Scientist: How does a small helical protein hold a surface where lysines crowd around greasy patches? The target is cytochrome c556 from Alphaproteobacteria, and the site mixes positive charge, phenylalanines and small polar residues.
Target sequence: MKPFILLSILAGTLFTFSAQAGVVEDRKANFKNNVTILKAIRGQIQAGDFEAISAGAQSISSWASQMPEFFPEGSESKGALDAIWMDFDDFRAKADANKQAALKLDAAAKATDSEKIMSAVQELSGTCKSCHQSYKAN
Starting binder, 64 residues: SEPLSDEDFEILWDIYETLIFTLEVEEDEEADMRAYERAFVRAARAKGFSEEEAEDAFDSFVHL

The two are predicted to dock like this:
Amino acid sequence: MKPFILLSILAGTLFTFSAQAGVVEDRKANFKNNVTILKAIRGQIQAGDFEAISAGAQSISSWASQMPEFFPEGSESKGALDAIWMDFDDFRAKADANKQAALKLDAAAKATDSEKIMSAVQELSGTCKSCHQSYKAN
Amino acid sequence: SEPLSDEDFEILWDIYETLIFTLEVEEDEEADMRAYERAFVRAARAKGFSEEEAEDAFDSFVHL
């Protein structure tokens, strides 16, 4: 029983290191997907495809909920300032602001309210800008 | 690379954000992202940024 438990703990440790190695690529892919979603919104409004807008908003909200977990210590990249890990509570608050803006977009899409959709998109873009200005190195 | 000045960030982010909402979307995602980057770099160069500065900013804005 003890040897089996120790082996399971060791395996979990190795998995954690592998997850950290891939986590930067995974978060980059998710951020890029958000860009694709945002770019599609005007065409989706014009087509009356409010279900697609809602699905995109849900995807952005889901990613925002998971985003802080994709920034473990030691996962630095060229574009990410050390300030993220020094001010991680603020970083989480900014991720939550992004999530809340995406939830407003989802609600506006479900109400089929094009004016509220555009207002929510502007708010969402502002939360993206705020995080990038605070925590991006170039 | 060093952080952009607040002024340079505002100029480049404005280009980036404007193109998100105005650029025609291509069906192929990879081609679409390449077209987006090319349009961003062209506009940033018109504002006086080097090609390298524009490419670095675009990468930084698309990924965190």

Colleague: Such a site asks for acids to answer the lysines and for apolar side chains to cover the patches between them. One caution covers everything below: the structures and the changes in binding are all predicted, and none has been measured. The starting binder is our first parent sequence.

Scientist: Should I prioritize serine in place of Glu17, on helix 1, with methionine in place of Ala57, on helix 3, when choosing which binders to make?

Colleague: No, deprioritize the pair; predicted binding falls, and the parent sequence stays. Glu17 hydrogen-bonds the target's Ser125 and lies against it, while Ala57 just grazes the target's Asn138. Ser17 keeps only a light touch on Ser125, and Met57 finds no lasting partner. A new hydrogen bond from the binder's Glu29 to the target's Thr36 doesn't compensate. Serine is probably too short to do glutamate's job, though the pair can't be separated.

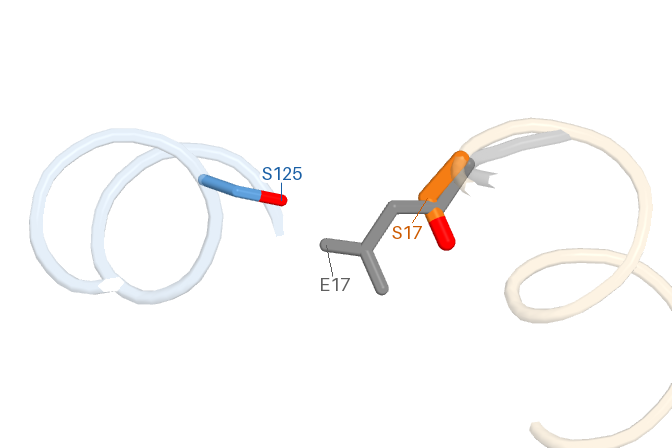
Serine in place of Glu17, near the target's Ser125, with the old side chain gray, the new one orange and the target's residues blue. Each close-up shows one of several predicted models, with close polar atoms joined by dashes; the text counts only contacts that most of the models share.

Scientist: Tell me what aspartate in place of Phe21, on helix 1, plus phenylalanine in place of Val62, on helix 3, does to affinity for the target.

Colleague: Lowers it, by a large predicted margin, so the parent sequence is kept. Phe21 sits against the target's Val121, and its backbone hydrogen-bonds the target's Arg42; Val62 rests on the target's Lys32. With both replaced, the model no longer finds a placement it trusts. A charge in Phe21's apolar spot is a likely culprit, but the larger ring at 62 may share the blame.

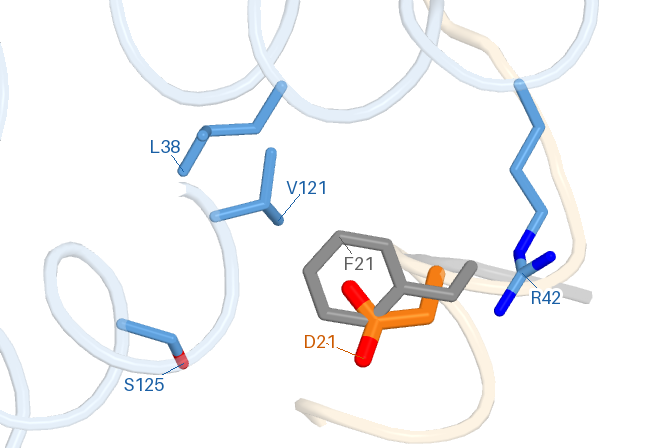
Aspartate in place of Phe21, laid onto the earlier design's pose, with the target's Leu38, Arg42, Val121 and Ser125.

Scientist: Is proline in place of Tyr16, on helix 1, with glutamine in place of Leu23, in the loop after it, expected to be affinity-enhancing or affinity-reducing?

Colleague: Expected to be reducing, and strongly; the parent sequence stands. Both old side chains make only slight contacts, Tyr16 with the target's Val35 and Leu23 with its Lys39, and the variant has no reliable predicted pose. Those contacts are too small to explain the drop. Proline commonly disrupts helices, so damage to helix 1 itself is a reasonable inference.

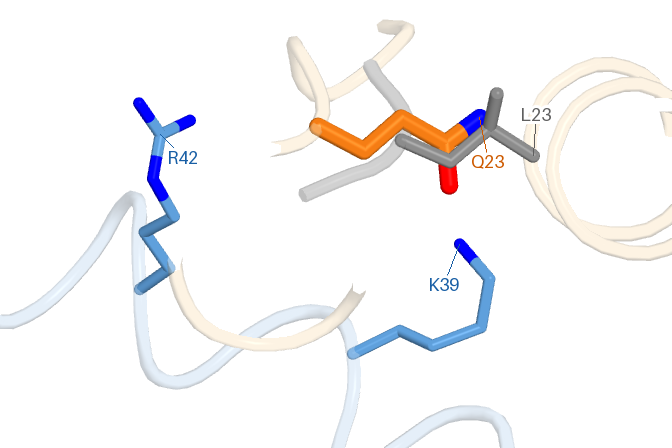
Glutamine in place of Leu23, with the target's Lys39 and Arg42.

Scientist: Does isoleucine in place of Leu4, in the N-terminal loop, with lysine in place of Glu17 leave binding intact?

Colleague: No, it impairs predicted binding severely, and the parent sequence is unchanged. Leu4 lies against the target's Asn138, and Glu17 again supplies the hydrogen bond to the target's Ser125. The model can't place the double variant with confidence. Leucine to isoleucine is a mild change, so I suspect the reversed charge at 17, on a lysine-rich surface, but this trial doesn't isolate it.

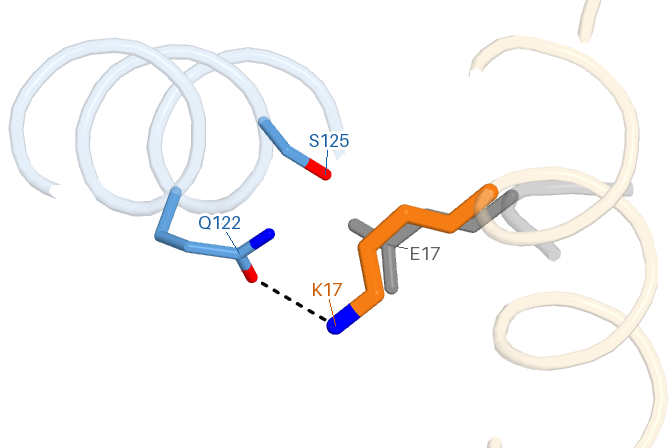
Lysine in place of Glu17, with the target's Gln122 and Ser125.

Scientist: If we introduced valine in place of Phe9, on helix 1, should we expect the binder to improve?

Colleague: No, expect a steep decline; the parent sequence holds. Phe9 covers the target's Lys129, His132 and Gln133. With valine, the predicted docking loses its certainty. Valine is much smaller and has no ring, so it probably can't fill the same space.

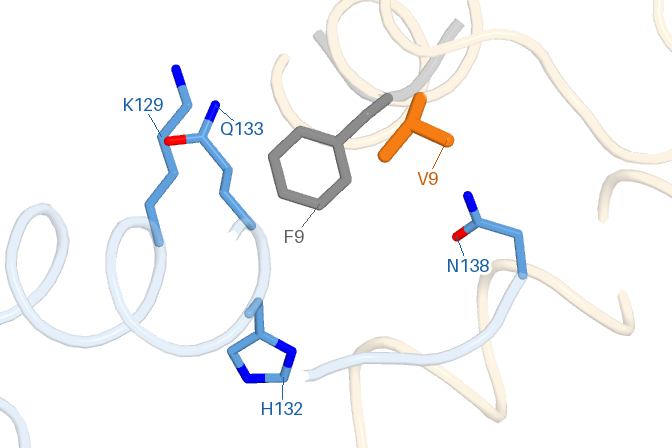
Valine in place of Phe9, with the target's Lys129, His132, Gln133 and Asn138.

Scientist: Should I prioritize phenylalanine in place of Leu64, the last residue?

Colleague: No particular reason; predicted binding is about the same, so the parent sequence isn't replaced. Leu64 nestles among the target's Phe31, Phe71, Phe91 and Lys136. Phe64 keeps all four, adds Cys131, His132 and Tyr135, and its backbone hydrogen-bonds the target's Arg27. Why the extra contacts bring no gain isn't clear from the model; they do suggest that the pocket accepts a larger apolar group.

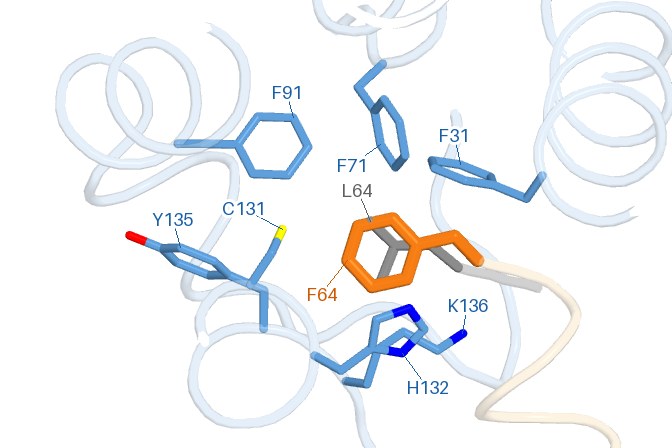
Phenylalanine in place of Leu64, among the target's Phe31, Phe71, Phe91, Cys131, His132, Tyr135 and Lys136.

Scientist: Tell me what leucine in place of Glu10, on helix 1, does to affinity.

Colleague: Lowers it greatly, by prediction, and the parent sequence remains. Glu10 forms a salt bridge with the target's Lys129. Leucine can't form one, and the model loses its confident fit. Giving up the only acid paired with that lysine is the likely cost.

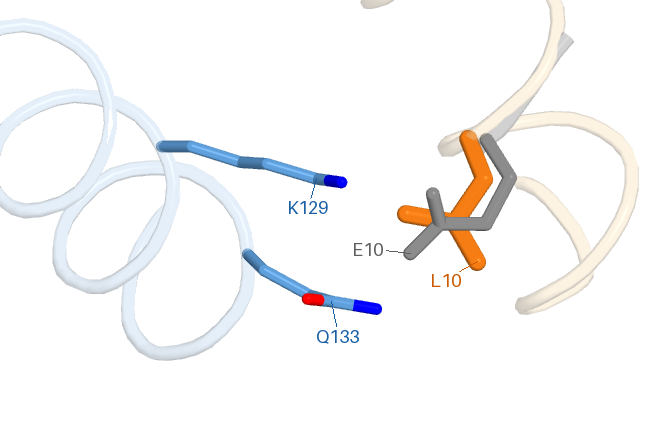
Leucine in place of Glu10, laid onto the earlier design's pose, with the target's Lys129 and Gln133.

Scientist: Is arginine in place of Leu64 expected to be enhancing or reducing?

Colleague: Expected to be reducing, by a wide margin; the parent sequence stays. Where leucine sits among three target phenylalanines and Lys136, arginine leaves the model without a dependable pose. A positive charge probably suits neither the apolar rings nor the neighboring lysine.

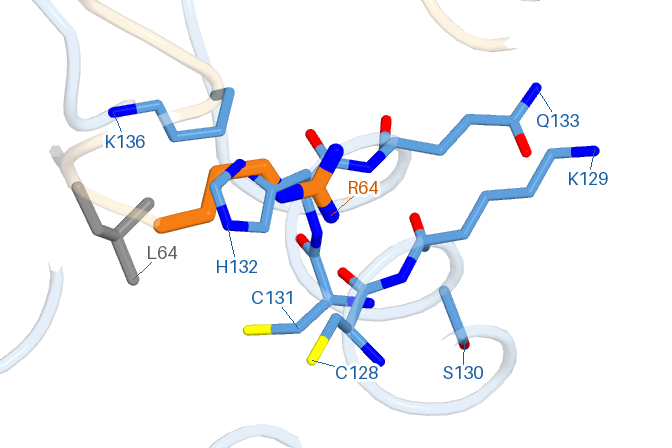
Arginine in place of Leu64, laid onto the earlier design's pose, with the target's Cys128, Lys129, Ser130, Cys131, His132, Gln133 and Lys136.

Scientist: Does aspartate in place of Glu29, on helix 2, leave binding intact?

Colleague: No, it impairs predicted binding badly, and the parent sequence is retained. Glu29 makes only a faint contact with the target's Thr36, yet the variant has no trustworthy placement. Aspartate keeps the charge on a shorter side chain, and so slight a contact doesn't explain so large a loss.

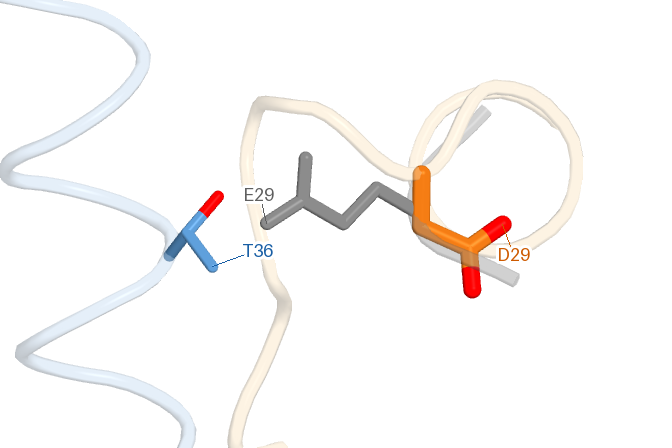
Aspartate in place of Glu29, laid onto the earlier design's pose, with the target's Thr36.

Scientist: If we introduced tyrosine in place of Phe9, should we expect improvement?

Colleague: No, expect a decline, though a smaller one than with valine; the parent sequence is kept. Tyr9 still covers the target's Lys129 and Gln133 and gains a hydrogen bond to the backbone of Gln133. It loses His132, however, and the binder's Trp13 loses its contact with His132 too. The added hydroxyl probably fits this apolar contact less well.

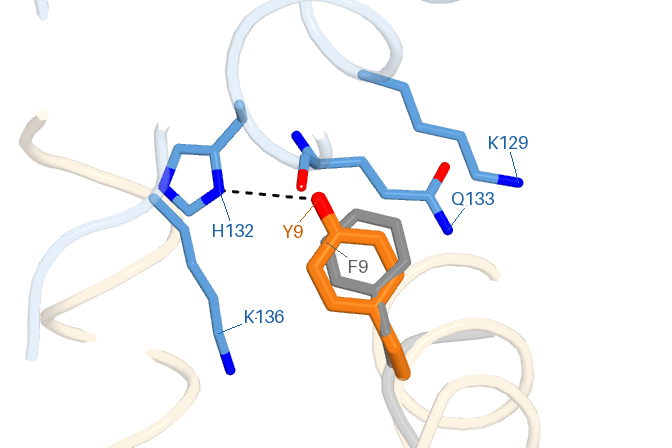
Tyrosine in place of Phe9, with the target's Lys129, His132, Gln133 and Lys136.

Scientist: Should I prioritize histidine in place of Trp13, on helix 1, with threonine in place of Asp32, on helix 2?

Colleague: No, deprioritize it; predicted binding falls sharply, and the parent sequence is unaltered. Trp13 spreads over the target's Cys128, Lys129 and His132, and Asp32 forms a salt bridge with the target's Lys39. The variant can't be placed reliably. Histidine offers less surface and threonine has no charge, so either loss could matter.

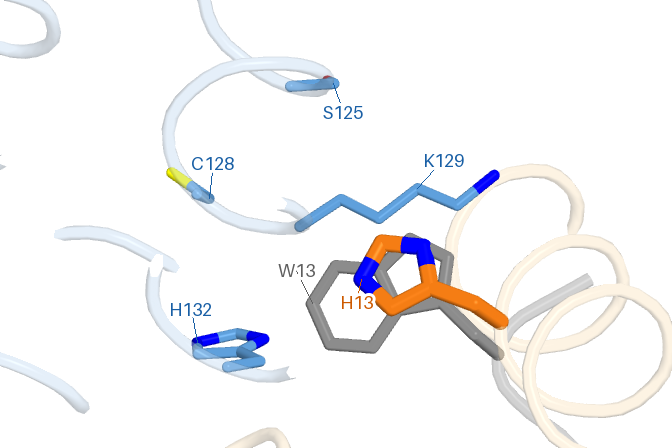
Histidine in place of Trp13, with the target's Ser125, Cys128, Lys129 and His132.

Scientist: Tell me what methionine in place of Ile20, on helix 1, does to affinity.

Colleague: Raises it, by prediction, so Met20 is carried forward into a new parent sequence. Ile20 and Met20 touch the same target residues, Leu38 and Lys39. The differences are nearby: the binder's Phe21 now also meets Leu38, the backbone of Thr22 hydrogen-bonds the target's Arg42, and the backbone of Phe61 hydrogen-bonds the target's His132. Methionine's flexible, apolar chain may let the surroundings settle better.

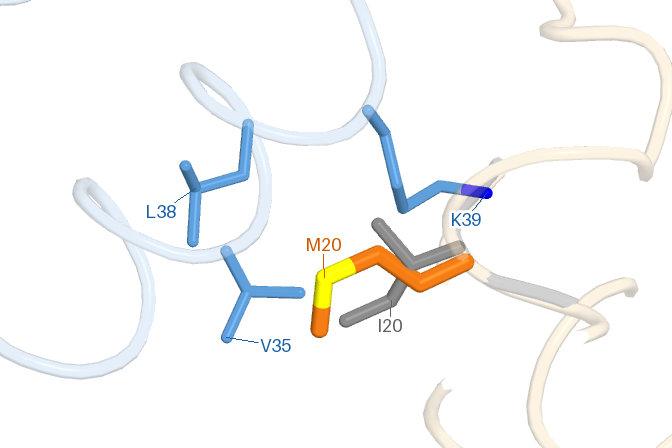
Methionine in place of Ile20, with the target's Val35, Leu38 and Lys39.

Scientist: Is tryptophan in place of Glu24, in the loop after helix 1, expected to be enhancing or reducing?

Colleague: Expected to be strongly reducing; the parent sequence, with Met20, stays. Glu24 only brushes the target's Arg42, but with tryptophan the model has no firm pose. Swapping a small acid for a bulky neutral ring beside an arginine is a plausible problem, although the old contact was slight.

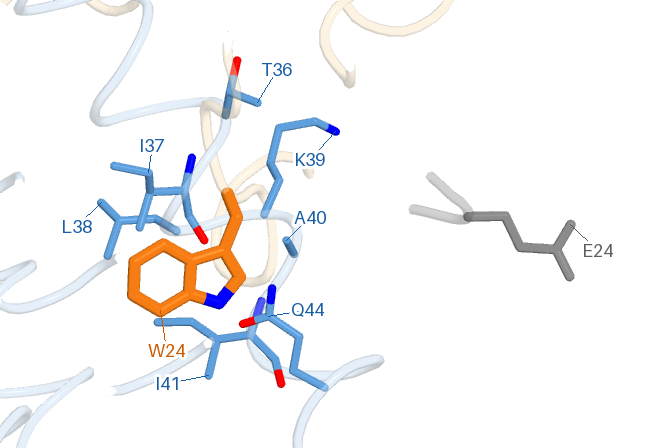
Tryptophan in place of Glu24, laid onto the earlier design's pose, with the target's Thr36, Ile37, Leu38, Lys39, Ala40, Ile41 and Gln44.

Scientist: Does glutamate in place of Asp32 leave binding intact?

Colleague: No, it impairs predicted binding, though the pose survives; the parent sequence is kept. Glu32 retains the salt bridge with the target's Lys39 and even rests against it. The contacts therefore don't explain the loss. All I can say is that the shorter acid is favored here.

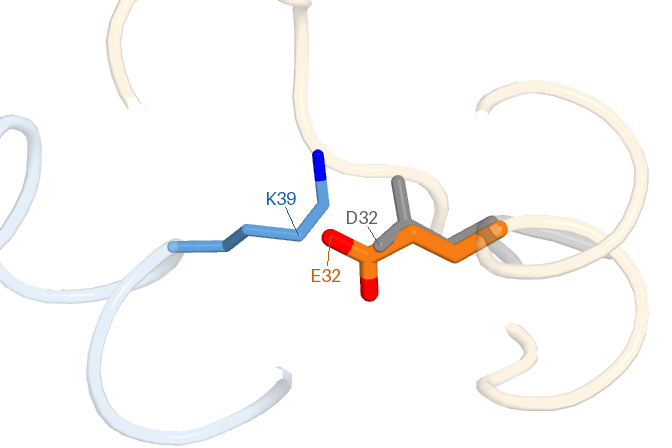
Glutamate in place of Asp32, with the target's Lys39.

Scientist: If we introduced glutamine in place of Ser1, at the N-terminus, and leucine in place of Tyr36, on helix 2, should we expect improvement?

Colleague: No, expect a large decline; the parent sequence holds. Ser1 hydrogen-bonds the target's Asn138, and Tyr36 lies over the target's Val35 and Lys39. The model finds no convincing placement for the variant. Losing the aromatic ring at 36 may be the heavier cost, but the trial leaves that open.

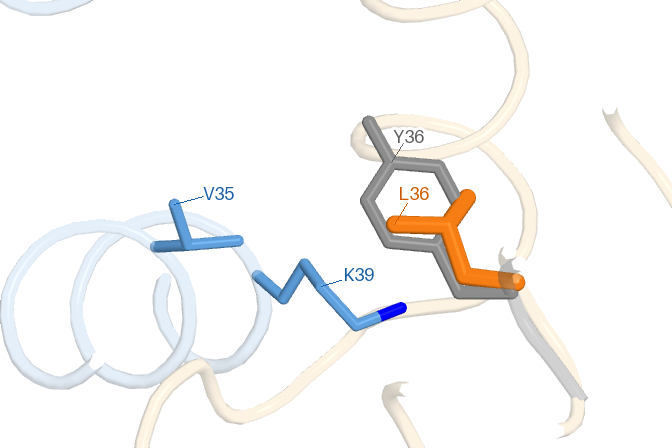
Leucine in place of Tyr36, laid onto the earlier design's pose, with the target's Val35 and Lys39.

Scientist: Should I prioritize aspartate in place of Leu4?

Colleague: No, deprioritize it; binding is predicted to fall, and the parent sequence is unchanged. Leu4 sits against the target's Asn138, whereas Asp4 has no steady partner. The binder's Glu10 gains a hydrogen bond to the target's Gln133, but that isn't enough. Aspartate probably gives up the apolar contact without finding a charge to pair with.

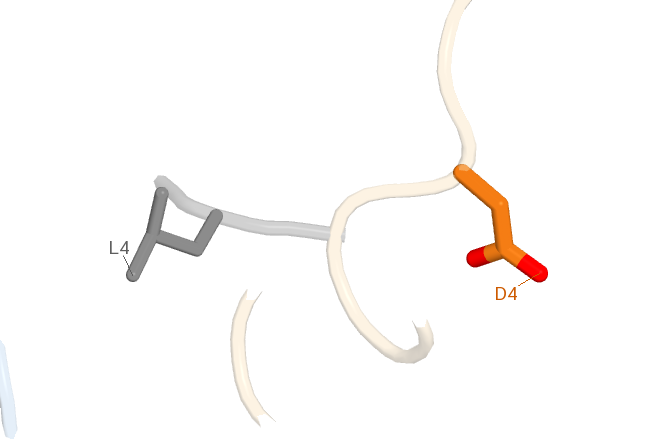
Aspartate in place of Leu4, with the old binder laid onto the new pose and no target residue close enough to be drawn.

Scientist: Tell me what alanine in place of Ser60, on helix 3, with methionine in place of Leu64 does to affinity.

Colleague: Raises it, by prediction, and both substitutions join Met20 in the parent sequence. Ser60's backbone hydrogen-bonds the target's His132; Ala60 only skims His132 and Lys136. Met64 keeps the target's Phe31, Phe91, His132 and Tyr135, adds Cys131, and gives up Phe71 and Lys136. Glu10 also gains a hydrogen bond to the target's Gln133. A flexible apolar chain plausibly suits the pocket at 64, but the two substitutions share the credit.

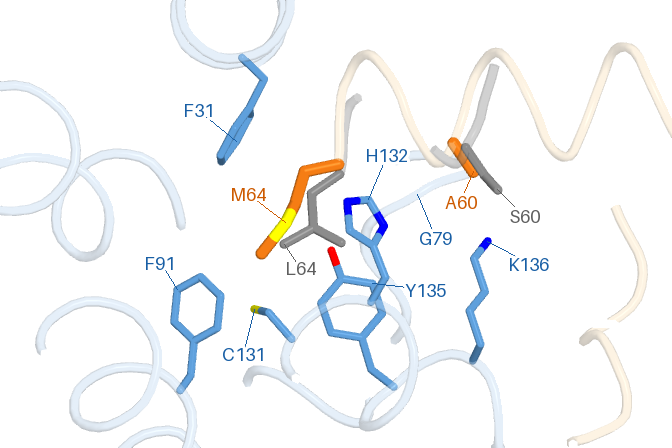
Methionine in place of Leu64 and alanine in place of Ser60, with the target's Phe31, Gly79, Phe91, Cys131, His132, Tyr135 and Lys136.

Scientist: Is tryptophan in place of Asp6 with glutamate in place of Phe9, both on helix 1, expected to be enhancing or reducing?

Colleague: Expected to be reducing; the parent sequence stays. Asp6 has no steady contact, and Trp6 just reaches the target's Gln133. Phe9 covers the target's Lys129, His132, Gln133 and Lys136, while Glu9 touches only Asn138. The binder's Phe61 swaps its backbone hydrogen bond to His132 for side-chain contact. Losing the apolar ring at 9 probably hurts, even with lysines nearby, but the pair is unresolved.

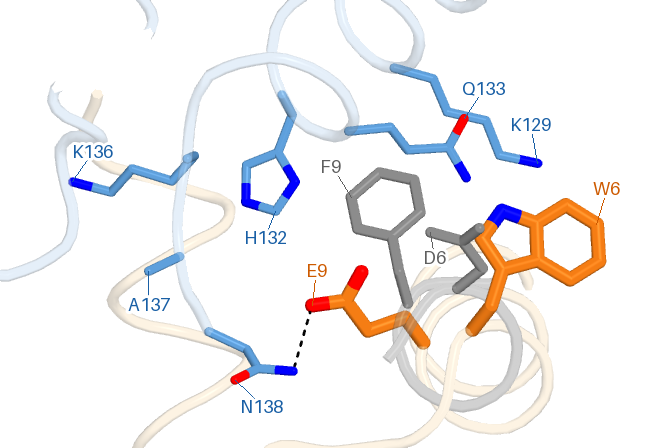
Glutamate in place of Phe9 and tryptophan in place of Asp6, with the target's Lys129, His132, Gln133, Lys136, Ala137 and Asn138.

Scientist: Does aspartate in place of Val25, in the loop before helix 2, with leucine in place of Tyr36 leave binding intact?

Colleague: No, it impairs predicted binding heavily, and the parent sequence remains. Val25 and Tyr36 both rest on the target's Lys39, and Tyr36 also covers Val35. The variant's pose can't be trusted. Losing apolar and aromatic cover together is the likely trouble, with neither substitution isolated.

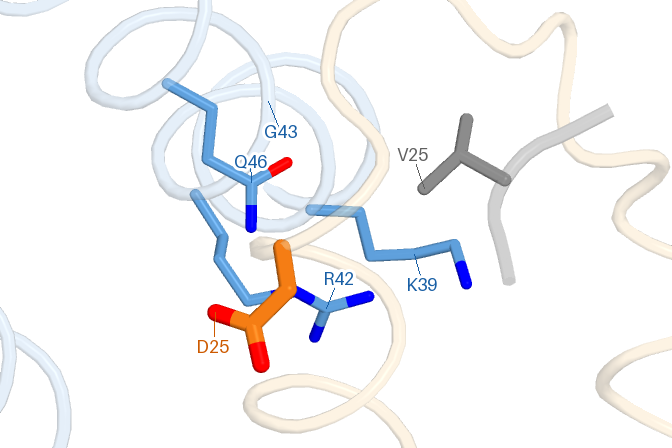
Aspartate in place of Val25, laid onto the earlier design's pose, with the target's Lys39, Arg42, Gly43 and Gln46.

Scientist: So which design is the overall best?

Colleague: The last parent sequence, carrying Met20, Ala60 and Met64. Its binding is predicted to be far better than the starting binder's, with a confident modelled interface.
Final design: SEPLSDEDFEILWDIYETLMFTLEVEEDEEADMRAYERAFVRAARAKGFSEEEAEDAFDAFVHM

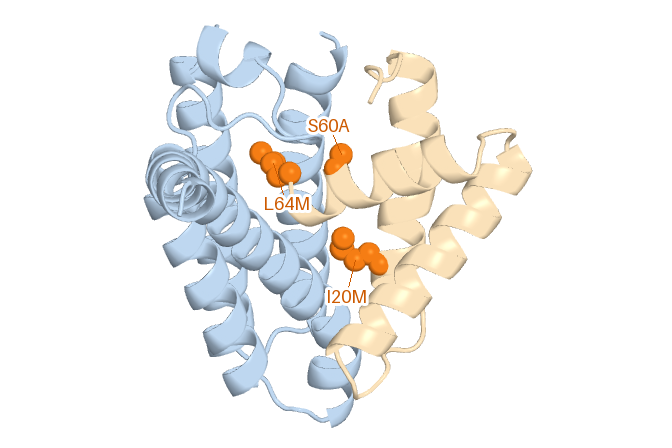
The whole final complex, with the target pale blue, the binder pale orange and the side chains that differ from the start as orange spheres.

Scientist: What does this target want from a binder?

Colleague: The predictions favor apolar cover held in place by well-placed acids. On helix 1, keep phenylalanine at 9, since valine and tyrosine each lower predicted binding alone. Keep glutamate at 10 for the target's Lys129, and methionine at 20 against Leu38 and Lys39. Position 64 needs an apolar side chain for the phenylalanine-lined pocket: leucine and phenylalanine score alike, methionine appears in the best design, and arginine should be avoided. Leucine at 4 is favored over aspartate, and aspartate at 32 over glutamate.

Other lessons are less certain, because the substitutions came in pairs. Glutamate at 17, tryptophan at 13, phenylalanine at 21 and tyrosine at 36 all look worth keeping. Avoid adding positive charge beside the lysines, burying a charge in the apolar patches, or putting proline within helix 1. Treat Glu24 and Glu29 with care too: their contacts are slight, yet replacing either one is predicted to cost a great deal.